The target is 4'-phosphopantetheinyl transferase from Bacteroidota: MIQNTKREVFFRTLEILIKDFNCRDEYDDLGVKFYKIELSNFQKLAPSLMPFLSHSESNRANRFHFVKDKNTFVICRTVLKFLLAEQTGLDIHNIFIESDSNKKPFLPSHPSVHFNISHATDYAIIAIAKSPVGVDIEYVNKEFNFEDILPTVFNKSEIDEVNTSGGHVTFYKLWTRKEAIVKAIGVGIDDNISEIISLDGCQNIPSEFLGPIKQLQVFSFKLNEDYFGAVAISETSKCPDKLLFYQIPNTFLFSKEA

The starting binder is a nanobody, numbered sequentially along its chain: EVKLVESGGGLVQPGGSLRLSCAASGFLVGFYGMGWYRQTPGKQRDLVADIYSDGRTYYGDSVKGRFTISRDNTKNTVYLQMNSLKPEDTAVYYCARDDLFQPEDSIYWGQGTQVTVSS

The two are predicted to dock like this:
Amino acid sequence: MIQNTKREVFFRTLEILIKDFNCRDEYDDLGVKFYKIELSNFQKLAPSLMPFLSHSESNRANRFHFVKDKNTFVICRTVLKFLLAEQTGLDIHNIFIESDSNKKPFLPSHPSVHFNISHATDYAIIAIAKSPVGVDIEYVNKEFNFEDILPTVFNKSEIDEVNTSGGHVTFYKLWTRKEAIVKAIGVGIDDNISEIISLDGCQNIPSEFLGPIKQLQVFSFKLNEDYFGAVAISETSKCPDKLLFYQIPNTFLFSKEA
Amino acid sequence: EVKLVESGGGLVQPGGSLRLSCAASGFLVGFYGMGWYRQTPGKQRDLVADIYSDGRTYYGDSVKGRFTISRDNTKNTVYLQMNSLKPEDTAVYYCARDDLFQPEDSIYWGQGTQVTVSS
């Protein structure tokens, strides 16, 4: 290695603002749109959504052994495809999602439209952006015993932070940040995941982990008391006062049934 | 980099037992769906057992009651306890992480460990 370089990544916690999906024109300085799905609102509708799935997506849905998990996949994929159809002007039946060489899903017809999705228990978050983006949310399990696995994924300074500040909340904050970064980059992190220091503020991350991404900002958020998450947004240095999430309305899929 | 390393395979007589281990690195097993699959030459990989992040388990019909999937979050490892082994259980066994909302080719596979059941 001729030169050992690092990139600055900024980590912050922001409050969220939940907006009605159908409200007025959007204002977005980040080049990103975030959507929130309350999955329980769509569970009974899910079987009727199967016709919107491609052959490979249907095969994927049929690998789930439990109806709730199958329905969750079908709901999330269908909402994502409708949002991408809206973003691109395509009919939903012409939205074909593939994986790149790093196993990151992308839209070959519109490669400049980036997206990412995460779900936990009752909620899913979709991000659609002009540049690479990652999102992760987790249900905060206060009974999860993480102490022995911290060295697997955190460096010493992160371990110290978990042990001195809030325990579970800090654990999920740091973990979701790492997951969001990995999802934005589109590559896995093995024994080097601890080299991505995800503490608040400006952190220096080895350039080889970021690949072609030149700017990355990571924002932690609480969806509610039980859910913690993070978003990783590339190619911006802007920091908004709040993260804006559009709530997918209960009626979103009613008029779109096949 | 997501890595899955299987161990514990070997030669065993019918009726015997083996315990397979899958050591994971690059992620935490408690946050993902994990599974064991098996493959005989010339055939597709068949699901043996899954464990979901919330702890629910699922077993293929041919192994139900004989095999038990479990995980140890403190060791970041997934296990497959195989009891009452039969010759038809002979296969290469693979550990897998399945990213629930990604295309099928986002499944991360280990290298596999050979299990041979013969007298």
């Amino acid at each position: 290695m001729i030169q050992n370089t690092k990139r600055e990544v900024f980590f912050r916690t922001l409050e969220i603002l939940i907006k009605d999906f159908n409200c007025r024109d959007e204002y977005d300085d980040l080049g990103v749109k975030f959507y929130k799905i309350e999955l329980s609102n769509f569970q009974k509708l899910a079987p009727s959504l199967m016709p919107f799935l491609s052959h490979s997506e249907s095969n994927r849905a049929n690998r789930f052994h439990f109806v709730k998990d199958k329905n969750t996949f079908v709901i999330c994929r269908t909402v994502l495809k409708f949002l991408l159809a809206e973003q691109t002007g395509l009919d939903i039946h012409n939205i074909f999602i593939e994986s790149d060489s790093n196993k990151k899903p992308f839209l070959p017809s519109h490669p400049s439209v980036h997206f990412n999705i995460s779900h936990a228990t009752d909620y899913a978050i979709i991000a659609i952006a002009k540049s690479p983006v990652g999102v992760d949310i987790e249900y905060v399990n206060k009974e999860f015993n993480f102490e022995d696995i911290l060295p697997t994924v955190f460096n010493k300074s992160e371990i110290d932070e978990v042990n001195t500040s809030g325990g579970h909340v800090t654990f999920y904050k740091l973990w979701t940040r790492k997951e969001a970064i990995v999802k934005a980059i589109g590559v896995g992190i093995d024994d080097n995941i601890s080299e991505i220091i995800s503490l608040d503020g400006c952190q220096n991350i080895p350039s080889e982990f970021l690949g072609p991404i030149k700017q990355l900002q990571v924002f932690s958020f609480k969806l509610n008391e039980d859910y913690f998450g993070a978003v990783a947004i590339s190619e911006t240095s802007k920091c908004p006062d709040k993260l804006l999430f559009y709530q997918i309305p209960n009626t979103f899929l009613f008029s779109k049934e096949a | 980099e997501v890595k899955l390393v299987e161990s514990g395979g070997g030669l065993v007589q019918p009726g015997g037992s083996l315990r397979l281990s899958c050591a994971a690195s690059g992620f935490l097993v408690g946050f993902y769906g994990m599974g064991w699959y098996r493959q005989t030459p010339g055939k597709q990989r068949d699901l043996v057992a899954d464990i979901y992040s919330d702890g629910r388990t699922y077993y293929g019909d041919s192994v139900k009651g004989r095999f038990t999937i479990s995980r140890d979050n403190t060791k970041n490892t997934v296990y497959l306890q195989m009891n009452s082994l039969k010759p038809e259980d002979t296969a290469v066994y693979y550990c897998a992480r399945d990213d629930l909302f990604q295309p099928e080719d986002s499944i991360y596979w280990g290298q596999g460990t050979q299990v041979t059941v013969s007298s």

Every structure and binding outcome here comes from computation, not from experiment.

We begin with R56Y in the binder's CDR2 and P103L in its CDR3. R56 lies against the target's F66 and forms a salt bridge with D69, while P103 rests on the target's S99 and P105. With these mutations, predicted affinity falls. Y56 still meets F66, and L103 only grazes the target. The lost charge pair is a likely cost, and leucine may be too bulky here.

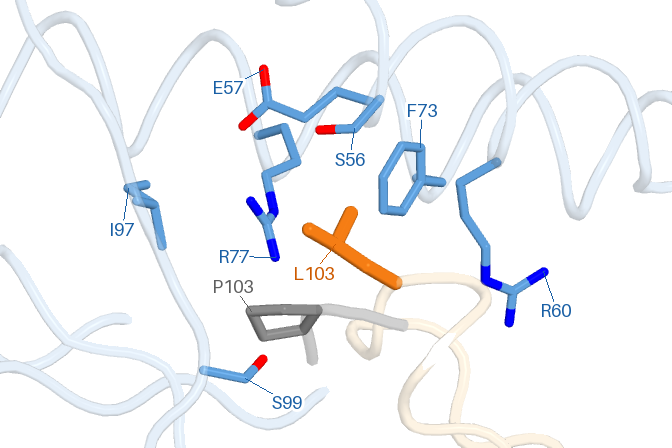
P103L is shown near target R60, R77 and S99, with the old side chain gray, the new one orange and target residues blue. The close-ups each come from a single predicted structure, whose polar contacts are dashed; only those that persist from model to model count as bonds in the text.

Next come Y32N in CDR1 and Y52H. Y32 hydrogen-bonds to the target's E179, and Y52 to the backbone of target H65 while leaning on F66 and D69. If both mutations were made, the prediction is that binding would be compromised. N32 has no stable partner and H52 merely brushes D69, so the shorter side chains probably lack the reach.

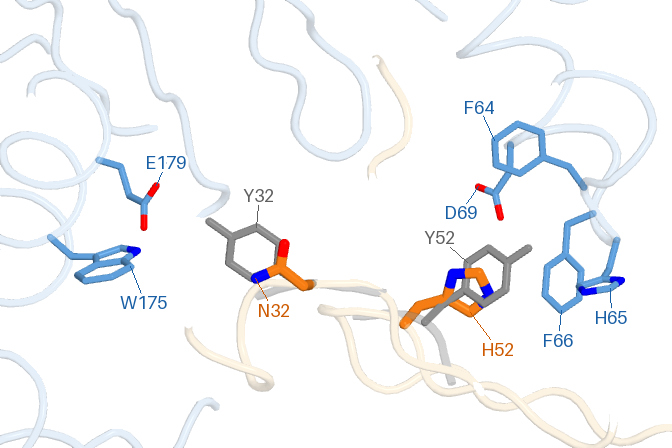
Y52H and Y32N appear with target H65, F66, D69 and E179.

Now take L28V and D50S. L28 sits among the target's I149, V153, F171 and W175, and D50 hydrogen-bonds to target H65. In this binder, the pair reduces predicted binding. V28 no longer reaches V153 or F171, and S50 loses the hydrogen bond. Either an underfilled hydrophobic patch or the missing polar contact could be responsible.

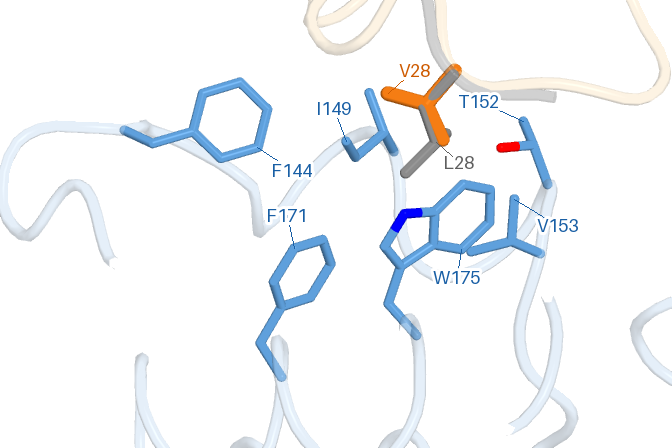
L28V is shown among target I149, V153, F171 and W175.

Consider Q102D with E104P. Q102 touches the target's P105 and bonds through its backbone to R60, while E104 only skims target R60 and R63. The computed verdict is essentially unchanged binding, and we keep the starting design. D102 retains the backbone bond, which needs no particular side chain, and P104 gives up contacts that were probably too faint to matter.

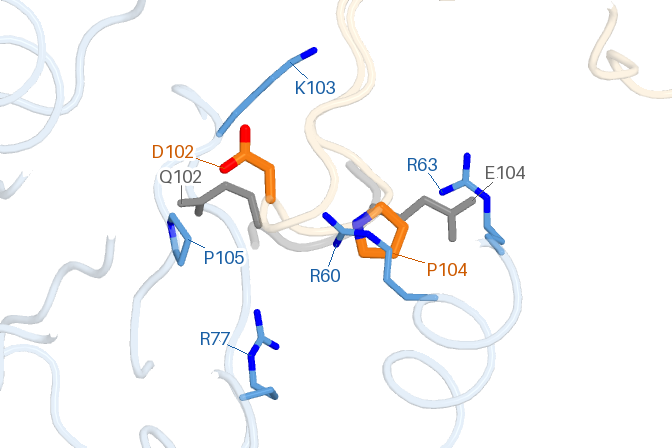
Q102D and E104P appear beside target R60, R63 and P105.

Another variant combines T57I, where threonine grazes the target's F66, with Q102Y, at the glutamine beside target R60 and P105. The combination is predicted to be about neutral and is not kept. I57 stays peripheral, while Y102 moves to the target's I117 and S118, perhaps an even trade.

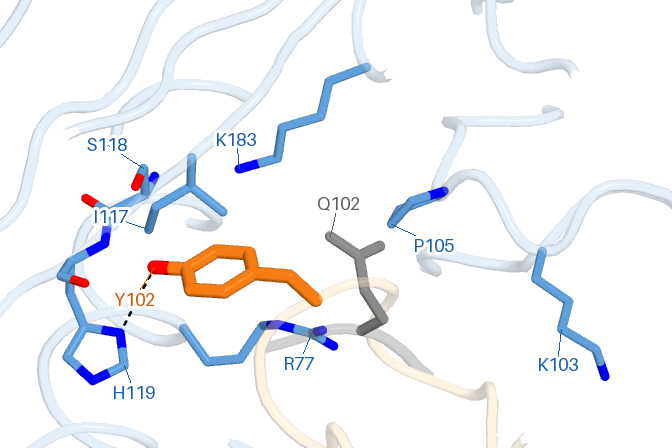
Q102Y is shown with target P105, I117 and S118.

Then we have T57A, again at the edge of target F66, and F101L. F101 contacts the target's C76 and H119, with a backbone bond to R77. When both are introduced, modelled binding improves, making this the best design so far. L101 keeps those contacts and adds target I117 and S118, while A57 remains marginal. A branched side chain may fit better than a flat ring, though the mutations are not tested separately.

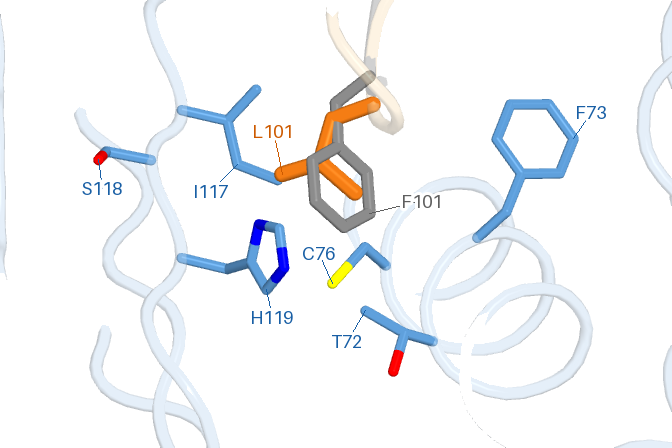
F101L appears among target C76, I117, S118 and H119.

On that design come Y58P and L101D. Y58 lies against the target's H65 and F66, and L101 occupies the site by target C76. Predicted affinity drops. P58 keeps its neighbors, but the binder's D50 loses its bond to H65. D101 hydrogen-bonds to target H119 yet leaves C76, and burying a charge may cost more than that bonding repays.

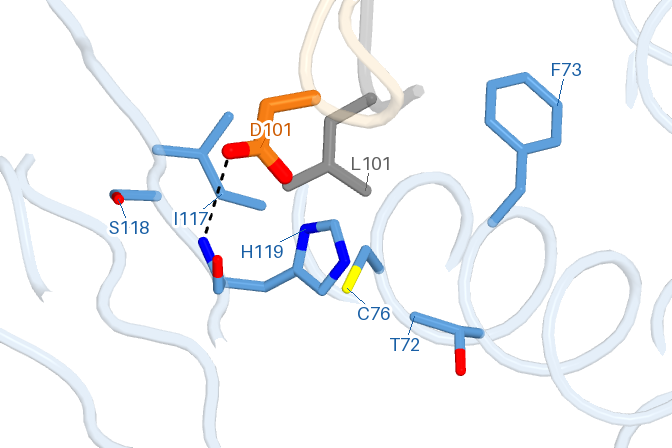
L101D is shown with target C76, S118 and H119.

What about L101F with Q102Y? L101 spans the target's C76 and I117 through H119, and Q102 meets target R60 and P105. Were these mutations made, we would expect poorer binding. F101 now contacts target F73 and H119, and Y102 hardly reaches R60. Since Q102Y was tolerated earlier, suspicion falls on removing the leucine.

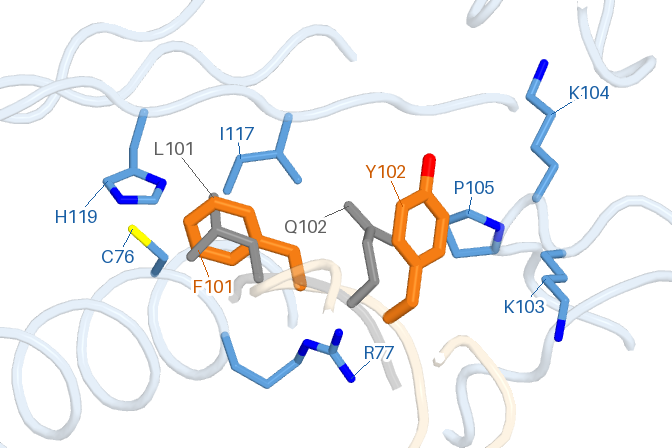
L101F and Q102Y appear near target C76, P105 and H119.

We turn to E104L and S106G. In the best design so far, E104 forms a salt bridge with the target's R63, and S106 rests against target K103. Here the pair reduces computed binding. L104 lies along target R60 and R63 without balancing their charge, and G106 makes only glancing contact. Both losses plausibly contribute.

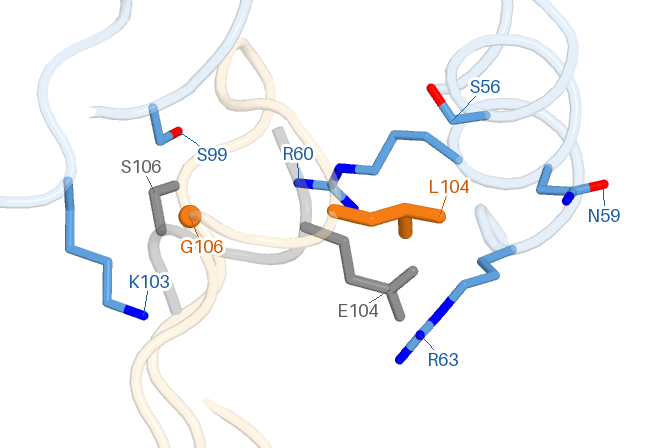
E104L and S106G are shown with target R60, R63 and K103.

Now F31M joins Y58P. F31 nestles among the target's E138, F144, F171, Y172 and W175, and Y58 covers target H65 and F66. The verdict is reduced predicted binding. M31 loses F171 and gains nothing in return. Proline again coincides with loss of the bond from binder D50 to H65, so it may disturb the CDR2 backbone.

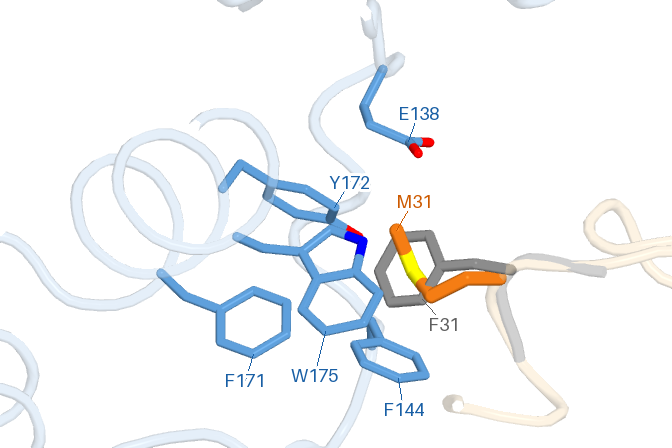
F31M appears among target F144, F171, Y172 and W175.

Take D105V and Y108E. D105 hydrogen-bonds to the target's S99 and, through its backbone, to target K103, which Y108 also touches. This pair is strongly unfavorable for predicted binding. The pose shifts: E108 stays by K103, but the V105 backbone now bonds to target R60, which loses its salt bridge with binder D98. D105 may have been holding the loop in register.

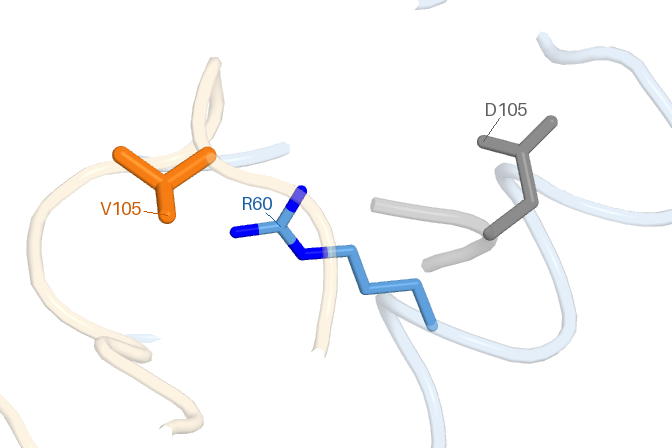
D105V is shown beside target R60, with the old binder laid onto the new pose.

Next are A57T and P103G. A57 brushes the target's F66, and P103 sits on target P105. When they enter the best design so far, predicted binding improves, and both are carried forward. Neither new residue makes much contact, but the binder's D105 engages target S99 more fully. Glycine's flexibility may let the loop settle, although a contribution from T57 cannot be excluded.

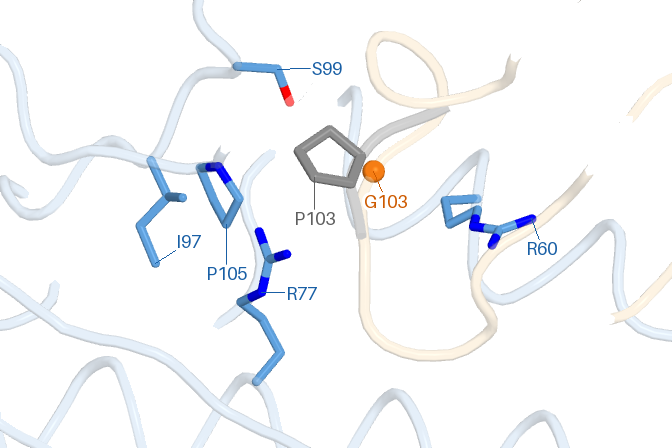
P103G appears with target R60, R77, S99 and P105.

Consider F31D and Y58R. F31 fills the target's aromatic pocket beside E138, and Y58 touches target H65. With these mutations, predicted affinity falls sharply. No reliable pose emerges, so there are no new contacts to interpret. Chemically, an aspartate among aromatic rings and next to a glutamate seems a poor match.

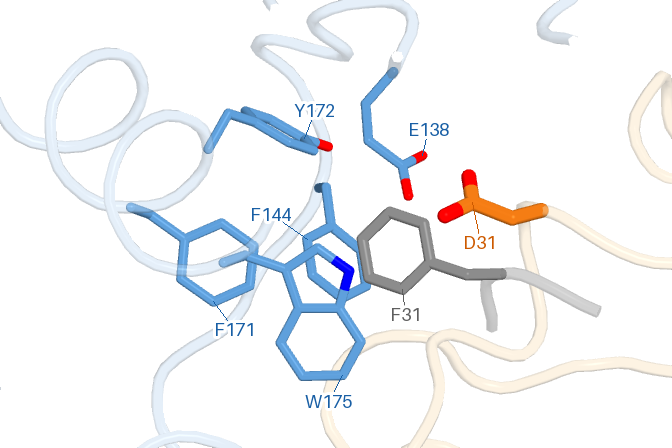
F31D is shown with target E138, F144 and W175.

Another variant pairs F31T, in that same pocket, with R56K, at the arginine contacting the target's F66 and D69. If these were made, binding would be expected to suffer badly. T31 retains only target E138, and K56 finds no lasting partner. Threonine is probably too short for the pocket, and lysine's charge alone does not seem to reproduce arginine's contacts.

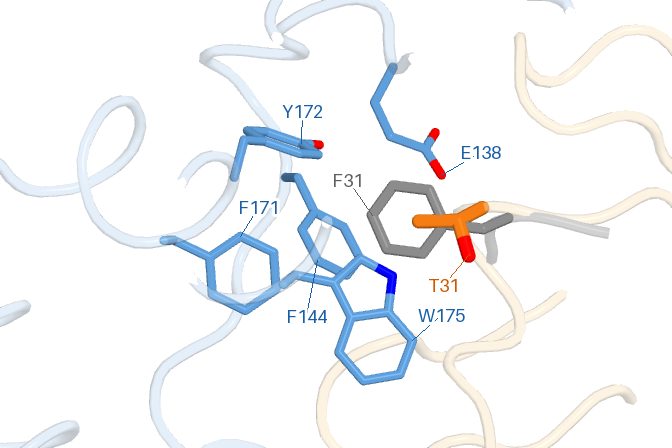
F31T appears among target E138, F171 and W175.

Then come G33I and Y108Q. G33 has no stable target contact, while Y108 leans on the target's K103 and bonds to the backbone of N102. In this binder, the pair boosts predicted binding, and we keep both. I33 stays clear of the target, Q108 retains K103, and the binder's S106 gains hydrogen bonds to target S99 and K103 as binder I107 loses its own to K103. The loop may sit better, but the mutated residues' own contacts do not explain the gain.

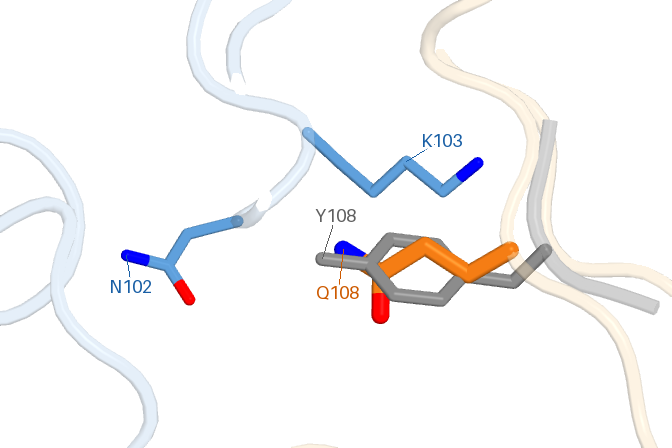
Y108Q is shown beside target N102 and K103.

What about F31K with Q108Y? F31 occupies the target's aromatic pocket, and Q108 touches target K103. The computed verdict is roughly unchanged binding, so neither is kept. K31 forms salt bridges with the target's D136 and E138 and a hydrogen bond to S118, though it also nears the like-charged K183. Y108 regains its bond to target N102. These polar contacts may offset the lost aromatic packing.

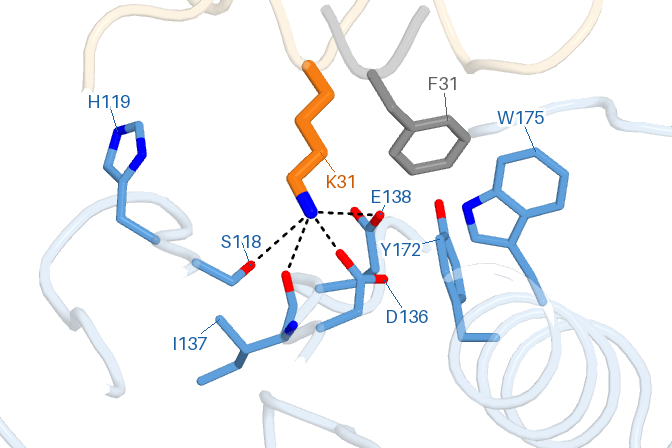
F31K appears with target S118, D136 and E138.

Now take L101F and E104P. L101 fills the site by the target's C76, with its backbone bonded to R77, and E104 pairs with target R63. The combination is predicted to be unfavorable. F101 keeps the packing but loses the backbone bond, and P104 moves to target I97 and E98. Unlike in the earlier E104P variant, there is a salt bridge to lose, which may account for part of the drop.

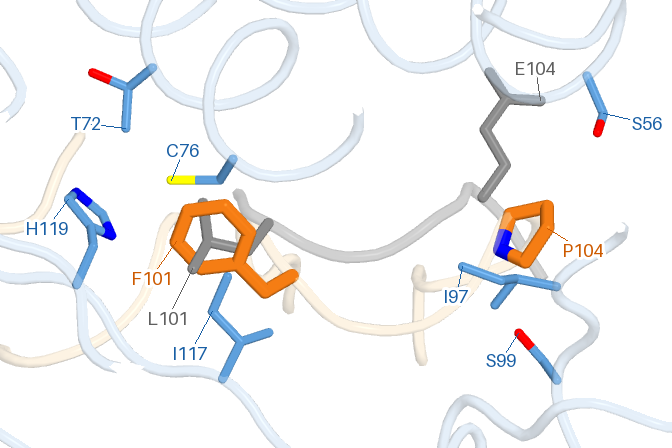
L101F and E104P are shown near target C76, I97 and H119.

The best design overall carries G33I, F101L, P103G and Y108Q, and is predicted to bind far better than the start, with a confidently modelled interface: EVKLVESGGGLVQPGGSLRLSCAASGFLVGFYIMGWYRQTPGKQRDLVADIYSDGRTYYGDSVKGRFTISRDNTKNTVYLQMNSLKPEDTAVYYCARDDLLQGEDSIQWGQGTQVTVSS

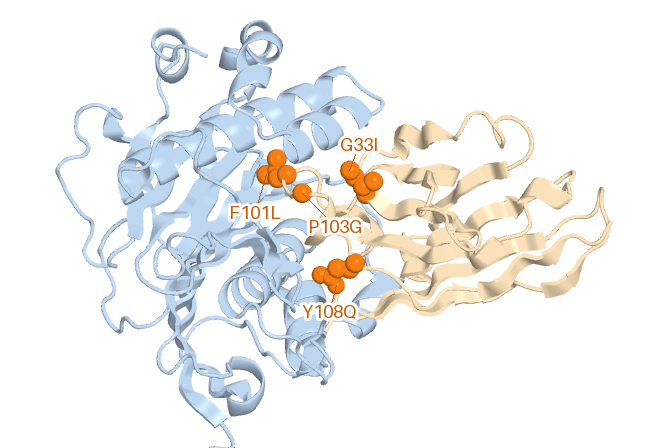
The whole final complex shows the target in pale blue, the binder in pale orange and side chains that differ from the start as orange spheres.

So what does this target want? In CDR1, the predictions favor substantial hydrophobic side chains, L28 and F31, against the target's F171 and W175, with Y32 reaching target E179. Lysine at binder position 31 appears tolerable because it finds nearby acids. In CDR2, they favor D50, Y52 and Y58 around the target's H65, and R56 paired with target D69.

In CDR3, they favor leucines at 100 and 101 near the target's H119, acids at 98 and 104 facing target R60 and R63, and small polar residues at 105 and 106 bonding to target S99. Glycine at binder position 103 accompanies a predicted gain, as do I33 and Q108 together, while 57 and 102 look permissive. Because mutations come in pairs, individual blame is uncertain, but the predictions argue against shortening the binder's 28, 32 or 52, placing a small or acidic residue at 31, putting proline at 58 or aspartate at 101, and stripping the acids from 104 and 105.